User: What surface of the target does this 69-residue minibinder cover? The target is a GIY-YIG nuclease family protein from Roseivirga, possibly just one domain of it.

Target: MPAFFVYIKHTTYILYSPGIDRYDIGYTSSFSDRLSFHNDGARNKIWTKRGIPWEVYLTVEGLEKSTARKLELHLKKMKSRNYLKELKQNPKKLEELLLKLS

Starting binder: PIEINVKIIVPAPYMKQYEKAEDLQLEIARELTPIIKKRYGPNASGEIFLDLKREGDNAVIRARIIIYN

Predicted complex (target, then binder):
Amino acid sequence: MPAFFVYIKHTTYILYSPGIDRYDIGYTSSFSDRLSFHNDGARNKIWTKRGIPWEVYLTVEGLEKSTARKLELHLKKMKSRNYLKELKQNPKKLEELLLKLS
Amino acid sequence: PIEINVKIIVPAPYMKQYEKAEDLQLEIARELTPIIKKRYGPNASGEIFLDLKREGDNAVIRARIIIYN
């Protein structure tokens, strides 16, 4: 067994593009760098380039990787702008969701 | 348990050696392990929590280290 278990904190993010009226949902261990350059080829999509500039809509920092991935998948499954707005405006609802996904 | 908090500043040229920020963080954890064992014993074990944030031109990694011995 390893002497030390290593945990890298992750952030689930929602970015918004006013230019193409689209949301980009993801998770990352380096969110502070997200807005300055593109990720690897697995996430390099044509509409991402067309939507520059992207603005931060909502971030949820300090998550375990599994929780950050679950939140990302949940948000993508909902496919609802009204739901994203509700989470942004209602921290209690976001907290309750995070407890369910932990 | 012993708690240690370390701030590691990684300048931009060093960051460019890594395609993914996660790989940099894993390398930092791997480098920390022998340092911890030298100070706290070869059987030291525990957990390392890493959080990376960009501050200016640097990546700043905050490591929270929990040692169980």

Expert: It covers a strand edge and the hydrophobic patch beside it. The binder's second strand pairs through backbone hydrogen bonds with target A3, F5, Y7 and K9, while its first helix lies over target F4, V6 and I8. All structures and binding outcomes here are computed predictions, with no experimental measurement behind them. Each candidate is compared with the reference, the best design up to that point.

User: Binder P13 sits in a loop with no lasting target contact. If we swap in P13Y, does the binder hold on any differently?

Expert: Yes, it is predicted to hold on better, so this becomes the reference. The tyrosine finds no steady partner either, but binder E22 and Q25 gain hydrogen bonds to target S29. Replacing a rigid proline may let the neighboring helix settle differently.

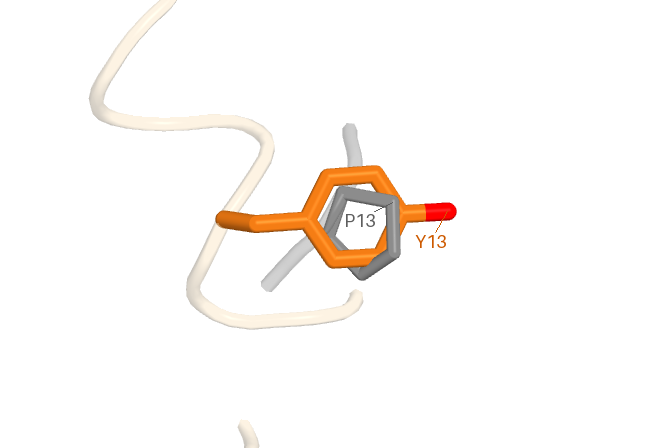
Binder P13Y, with the old side chain gray and the new one orange; target residues, blue in close-ups, are too distant to appear. Each close-up shows one of several predicted models, with close polar atoms joined by dashes; only those that persist from model to model count as bonds in the text.

User: Binder Y18, in the first helix, has no steady contact in this reference. Before I put Y18F on the order sheet, does it hurt binding?

Expert: Yes, predicted binding suffers, so Y18 stays. Phenylalanine only grazes target F31, and binder Q25 loses its hydrogen bond to target S29. Removing the hydroxyl may affect how the helix sits.

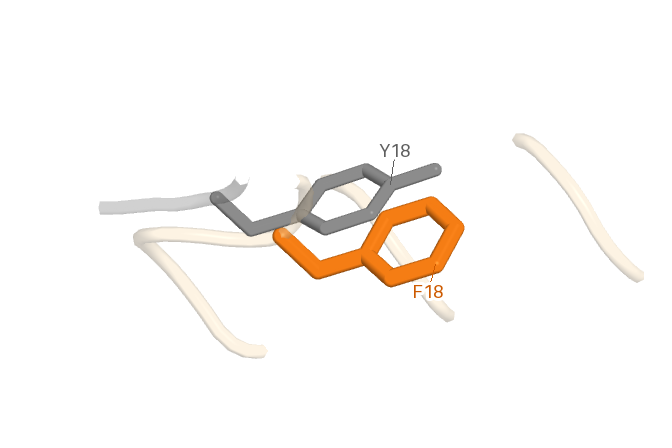
Binder Y18F, with no target residue near enough to draw.

User: How does T33L/S45Y change affinity? Binder T33 in the first helix touches target F4, and binder S45 in a loop touches target A3.

Expert: The prediction is lower affinity, and neither mutation is kept. Both larger residues retain their partners, while binder A44 and I67 gain contact with target F4. The contacts don't explain the loss or say which mutation causes it.

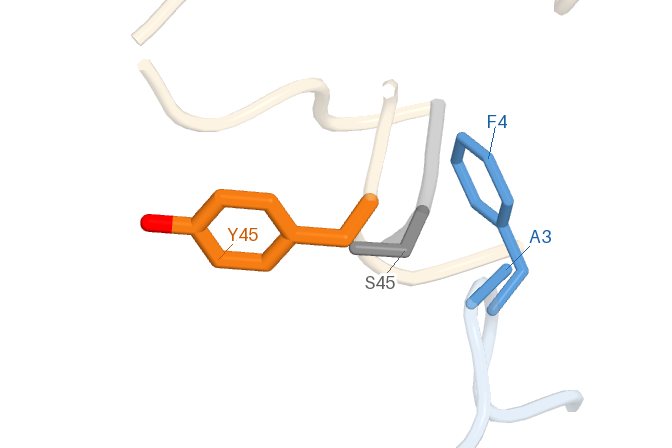
Binder S45Y beside target A3 and F4.

User: Binder F49, on the second strand, rests against target Y7. Does F49V hold on any differently?

Expert: Not really; predicted binding is about the same, and the reference keeps F49. Valine touches target Y7 and K9, while binder E47 loses its hydrogen bond to target Y7. The aromatic ring seems dispensable, perhaps because valine suits a strand well.

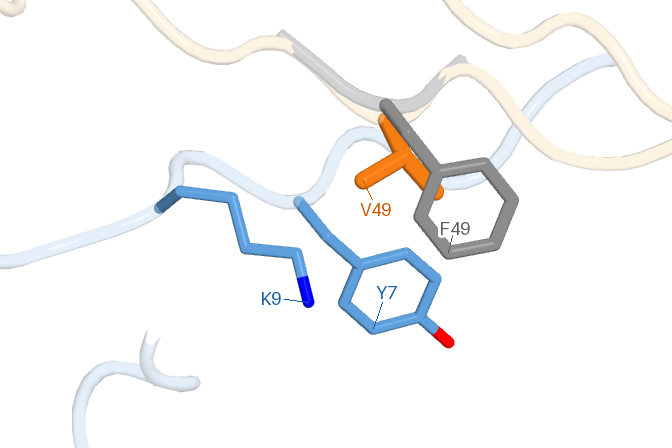
Binder F49V with target Y7 and K9.

User: In the binder's first helix, M15 touches target D33 and K37 just brushes target A3. Before I order M15E/K37Q, does it hurt binding?

Expert: No, it is predicted to help, and both mutations enter the reference. Binder E15 forms a salt bridge with target R34, lies against F37, and hydrogen-bonds to H38 and, backbone to backbone, R43. Binder Q37 only skims target A3 and F4. An acid meeting this basic patch is the likelier explanation, though the paired change doesn't isolate it.

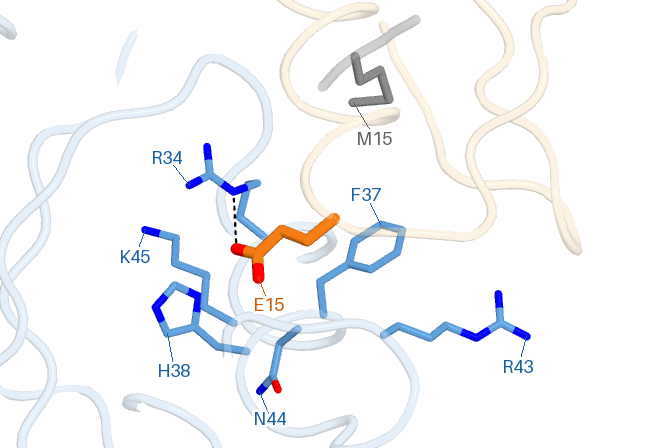
Binder M15E among target R34, F37, H38, R43, N44 and K45.

User: What does I36V/L52K do to affinity? Binder I36 in the first helix contacts target F4, and binder L52 on the second strand grazes target S29, S30 and D33.

Expert: It is expected to lower it, so the reference stands. Binder K52 gains a hydrogen bond to target S30 and a salt bridge with D33, and binder V36 still reaches target F4. However, binder Q25 loses its bond to target S29. The new polar contacts may not repay the loss of hydrophobic bulk, but either mutation could be responsible.

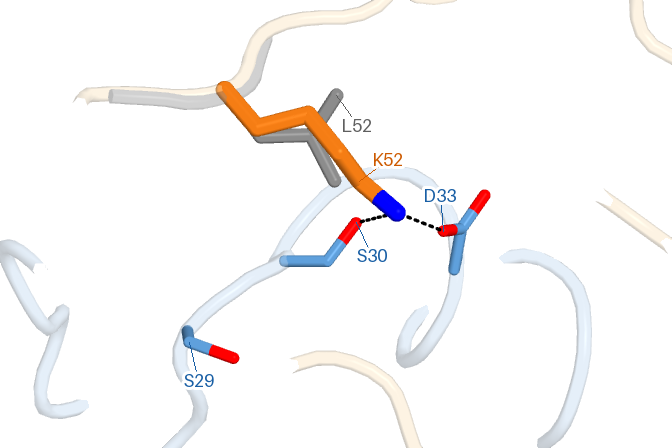
Binder L52K with target S30 and D33.

User: Back to binder T33, against target F4. With T33I alone, is the hold any different?

Expert: Yes, the modelled hold weakens, and T33 stays. Isoleucine still touches target F4; binder E22 gains contact with target I8, while binder Q25 loses its bond to target S29. Both candidates with a larger hydrophobic residue here fare worse, suggesting a preference for something small or polar.

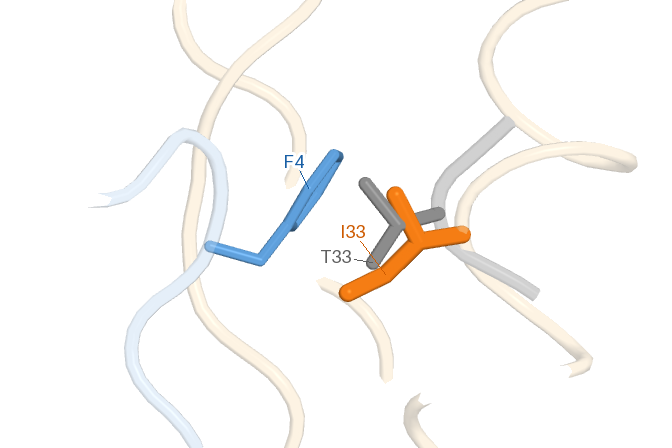
Binder T33I next to target F4.

User: Binder E15 engages target R34, F37, H38 and R43. If I order E15D, does binding suffer?

Expert: Yes, in the prediction it does, so E15 remains. Aspartate makes no stable target contact, and binder Q25 again loses its bond to target S29. The charge is unchanged but the side chain is one carbon shorter, so reach probably matters.

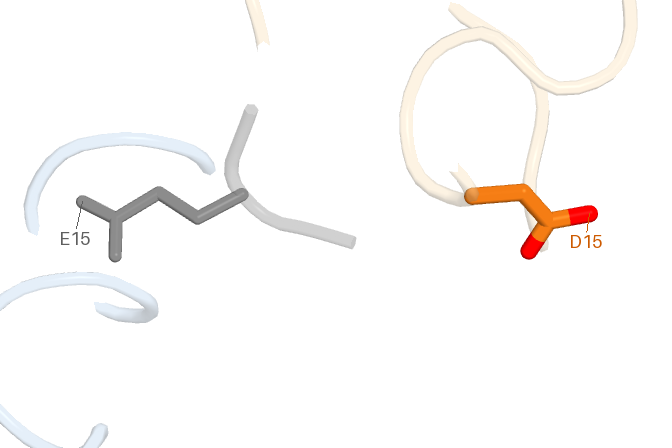
Binder E15D, with no target residue within drawing range.

User: How does Y18D change affinity?

Expert: In the current reference, binder Y18 lies against target S30, D33, R34 and F37, hydrogen-bonding to the first two. The mutation lowers predicted affinity and is dropped. Aspartate hydrogen-bonds to target T28 and touches R34 but gives up the other partners. Together with Y18F, tried before those contacts appear, this suggests that both ring and hydroxyl are useful.

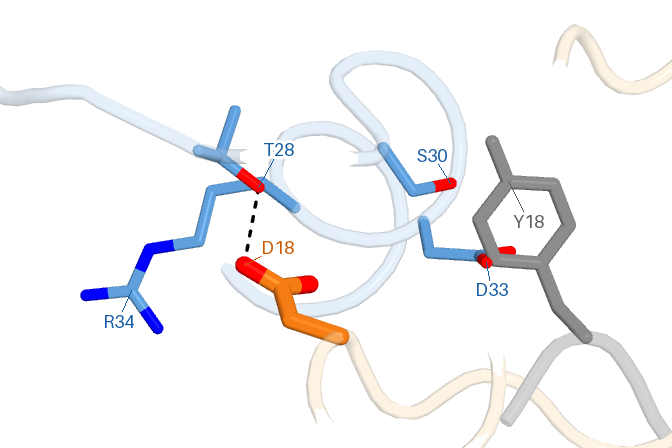
Binder Y18D with target T28, S30, D33 and R34.

User: Binder A29 in the first helix sits on target V6, and binder F49 on target Y7. If we swap in A29L/F49Q, does the hold change?

Expert: Yes, it is predicted to be far weaker, and neither is carried forward. Binder L29 touches target V6 and I8 and binder Q49 still meets target Y7, but binder T33 comes away from target F4. Leucine may wedge the helix off the patch. The tolerated F49V points toward A29L as the cause, though glutamine could carry its own cost.

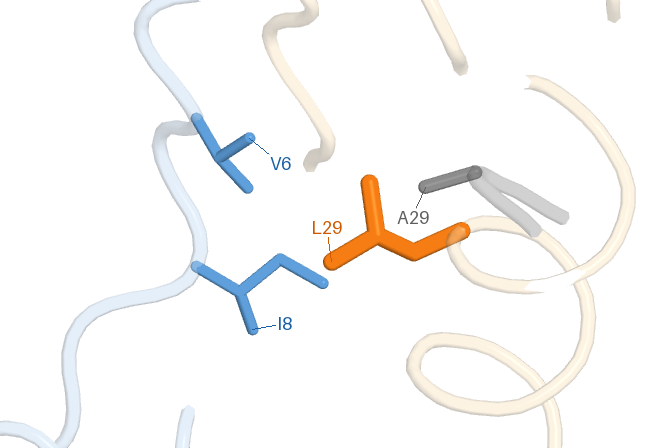
Binder A29L against target V6 and I8.

User: Before S45K goes on the order sheet, does it hurt binding? The binder's serine contacts target A3.

Expert: Yes, computed binding drops, so S45 stays. Lysine still touches target A3, and binder L52 and R54 even gain contacts with target S30 and S32, respectively, leaving the loss unexplained. Given the S45Y candidate too, this loop may prefer a small residue.

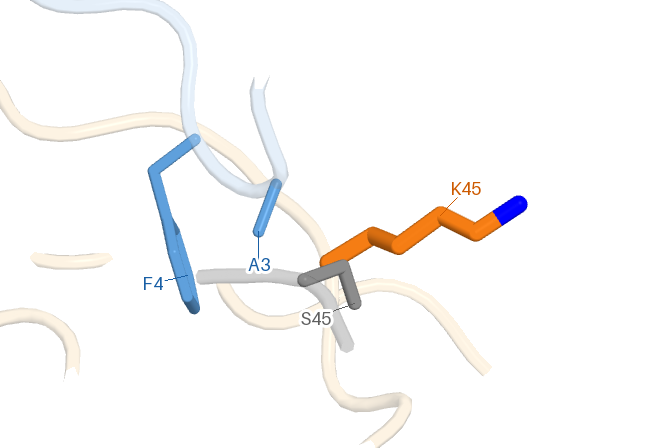
Binder S45K near target A3 and F4.

User: Binder L26, in the first helix, leans on target I8. How does L26F affect affinity?

Expert: It raises predicted affinity, and this candidate becomes the reference. Phenylalanine keeps target I8 and also reaches H10 and K65, while binder E22 gains a hydrogen bond to target S29. The broad ring probably covers the edge of the patch more fully than leucine can.

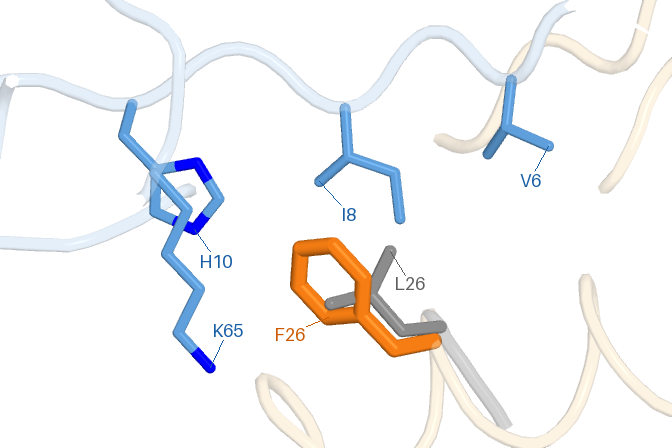
Binder L26F with target V6, I8, H10 and K65.

User: Binder L50, on the second strand, pairs its backbone with target Y7 and touches I8. Does L50I hold on any differently?

Expert: Yes, it is predicted to lose some hold, so L50 is retained. Isoleucine makes the same contacts, which therefore offer no explanation. Branching closer to the backbone may simply fit less well.

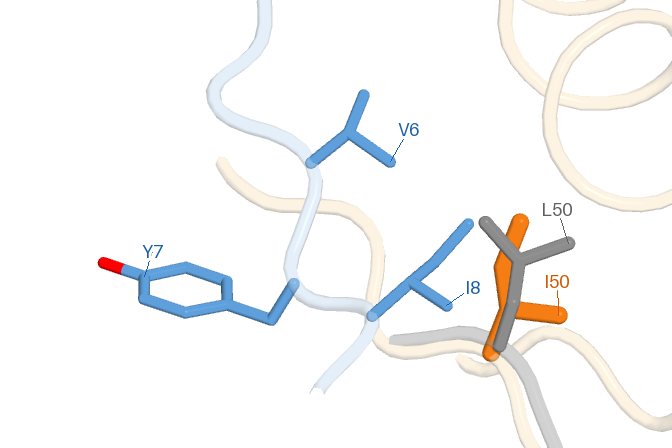
Binder L50I alongside target V6, Y7 and I8.

User: Before I order I36A/R54S, does it hurt binding?

Expert: Binder I36 touches target F4. Binder R54, on the second strand, contacts target D33 and F37, hydrogen-bonds to S36 and forms a salt bridge with D40, despite the nearby positive charge of target R43. Predicted binding suffers badly with the mutations, and both are discarded. Binder A36 still touches target F4, but binder S54 only hydrogen-bonds to target S32. The binder shifts, breaking its E15 salt bridge to target R34. Losing arginine's long reach is a plausible cause, although both candidates that shrink binder I36 fare worse, so that may contribute.

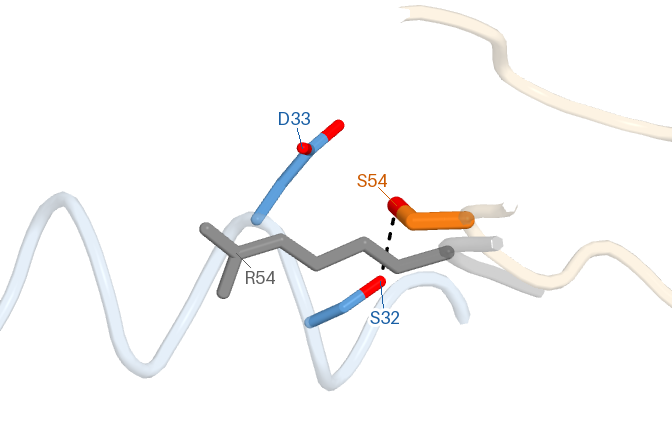
Binder R54S with target S32 and D33.

User: Binder L52 now makes a backbone hydrogen bond to target S30. How does L52M change affinity?

Expert: Predicted affinity falls sharply, and L52 stays. Methionine only brushes target S29 and S30. The binder moves, its Y13 and Y14 leaving target R43 and its E15 losing the bridge to target R34. Methionine and the earlier lysine are both flexible and unbranched, so leucine's shape may help seat this strand.

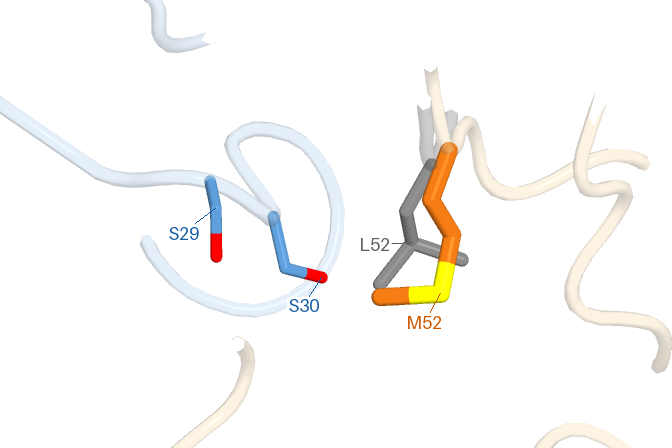
Binder L52M beside target S29 and S30.

User: Binder K16, early in the first helix, has no persistent target contact. With K16T swapped in, is the hold any different?

Expert: Yes, it is expected to weaken, so the reference keeps K16. Threonine has no steady partner either, yet the binder repositions and loses those same contacts with target R43 and R34. Threonine is less favorable in helices and may disturb the segment that presents binder E15.

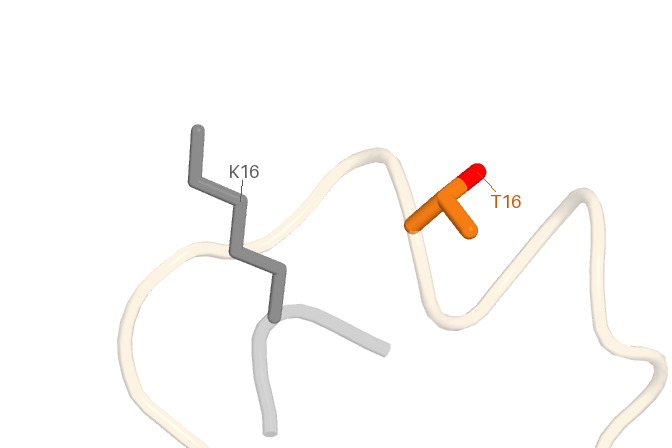
Binder K16T, with no target residue close enough to show.

User: Binder Y13 now rests on target R43. Before I add Y13D to the order, does it hurt binding?

Expert: Yes, predicted binding is much worse, and Y13 stays. Aspartate finds no lasting partner. The binder shifts, its Y14 moving from target R43 to S30 and D33, and its E15 losing target R34 and F37. Tyrosine seems to organize this loop better than either proline or aspartate.

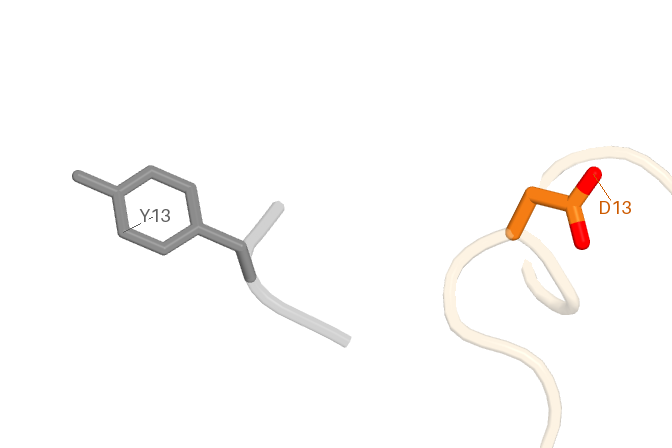
Binder Y13D, with the target too distant to be drawn.

User: Which design is best overall?

Expert: The one carrying P13Y/M15E/L26F/K37Q. It is predicted to bind far better than the start, with a confidently modelled interface.

Final binder: PIEINVKIIVPAYYEKQYEKAEDLQFEIARELTPIIQKRYGPNASGEIFLDLKREGDNAVIRARIIIYN

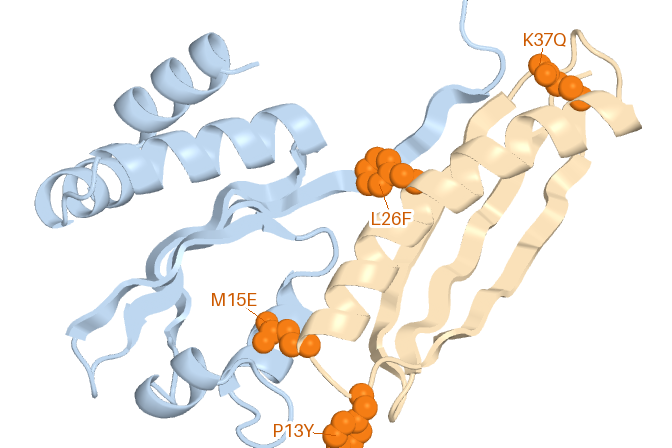
The final complex, with the target pale blue, the binder pale orange and the side chains of P13Y/M15E/L26F/K37Q as orange spheres.

User: So what does this target want from a binder?

Expert: The predictions favor a strand paired with the target's edge through binder G46, I48 and L50, and a helix fitted over target F4, V6 and I8. On the binder, that fit favors an aromatic at 26, leucine at 50 and threonine at 33, and probably a small residue at 29 and isoleucine at 36. Position 49 tolerates valine.

Around target R34 to R43, they favor long or aromatic polar side chains: binder tyrosines at 13 and 18, glutamate at 15 and probably arginine at 54, with L52 and K16 apparently helping to position them.

They argue against shortening those side chains, adding bulk at binder 29, 33 or 45, or assuming that a conservative swap is harmless, since E15D, L50I and L52M all weaken predicted binding.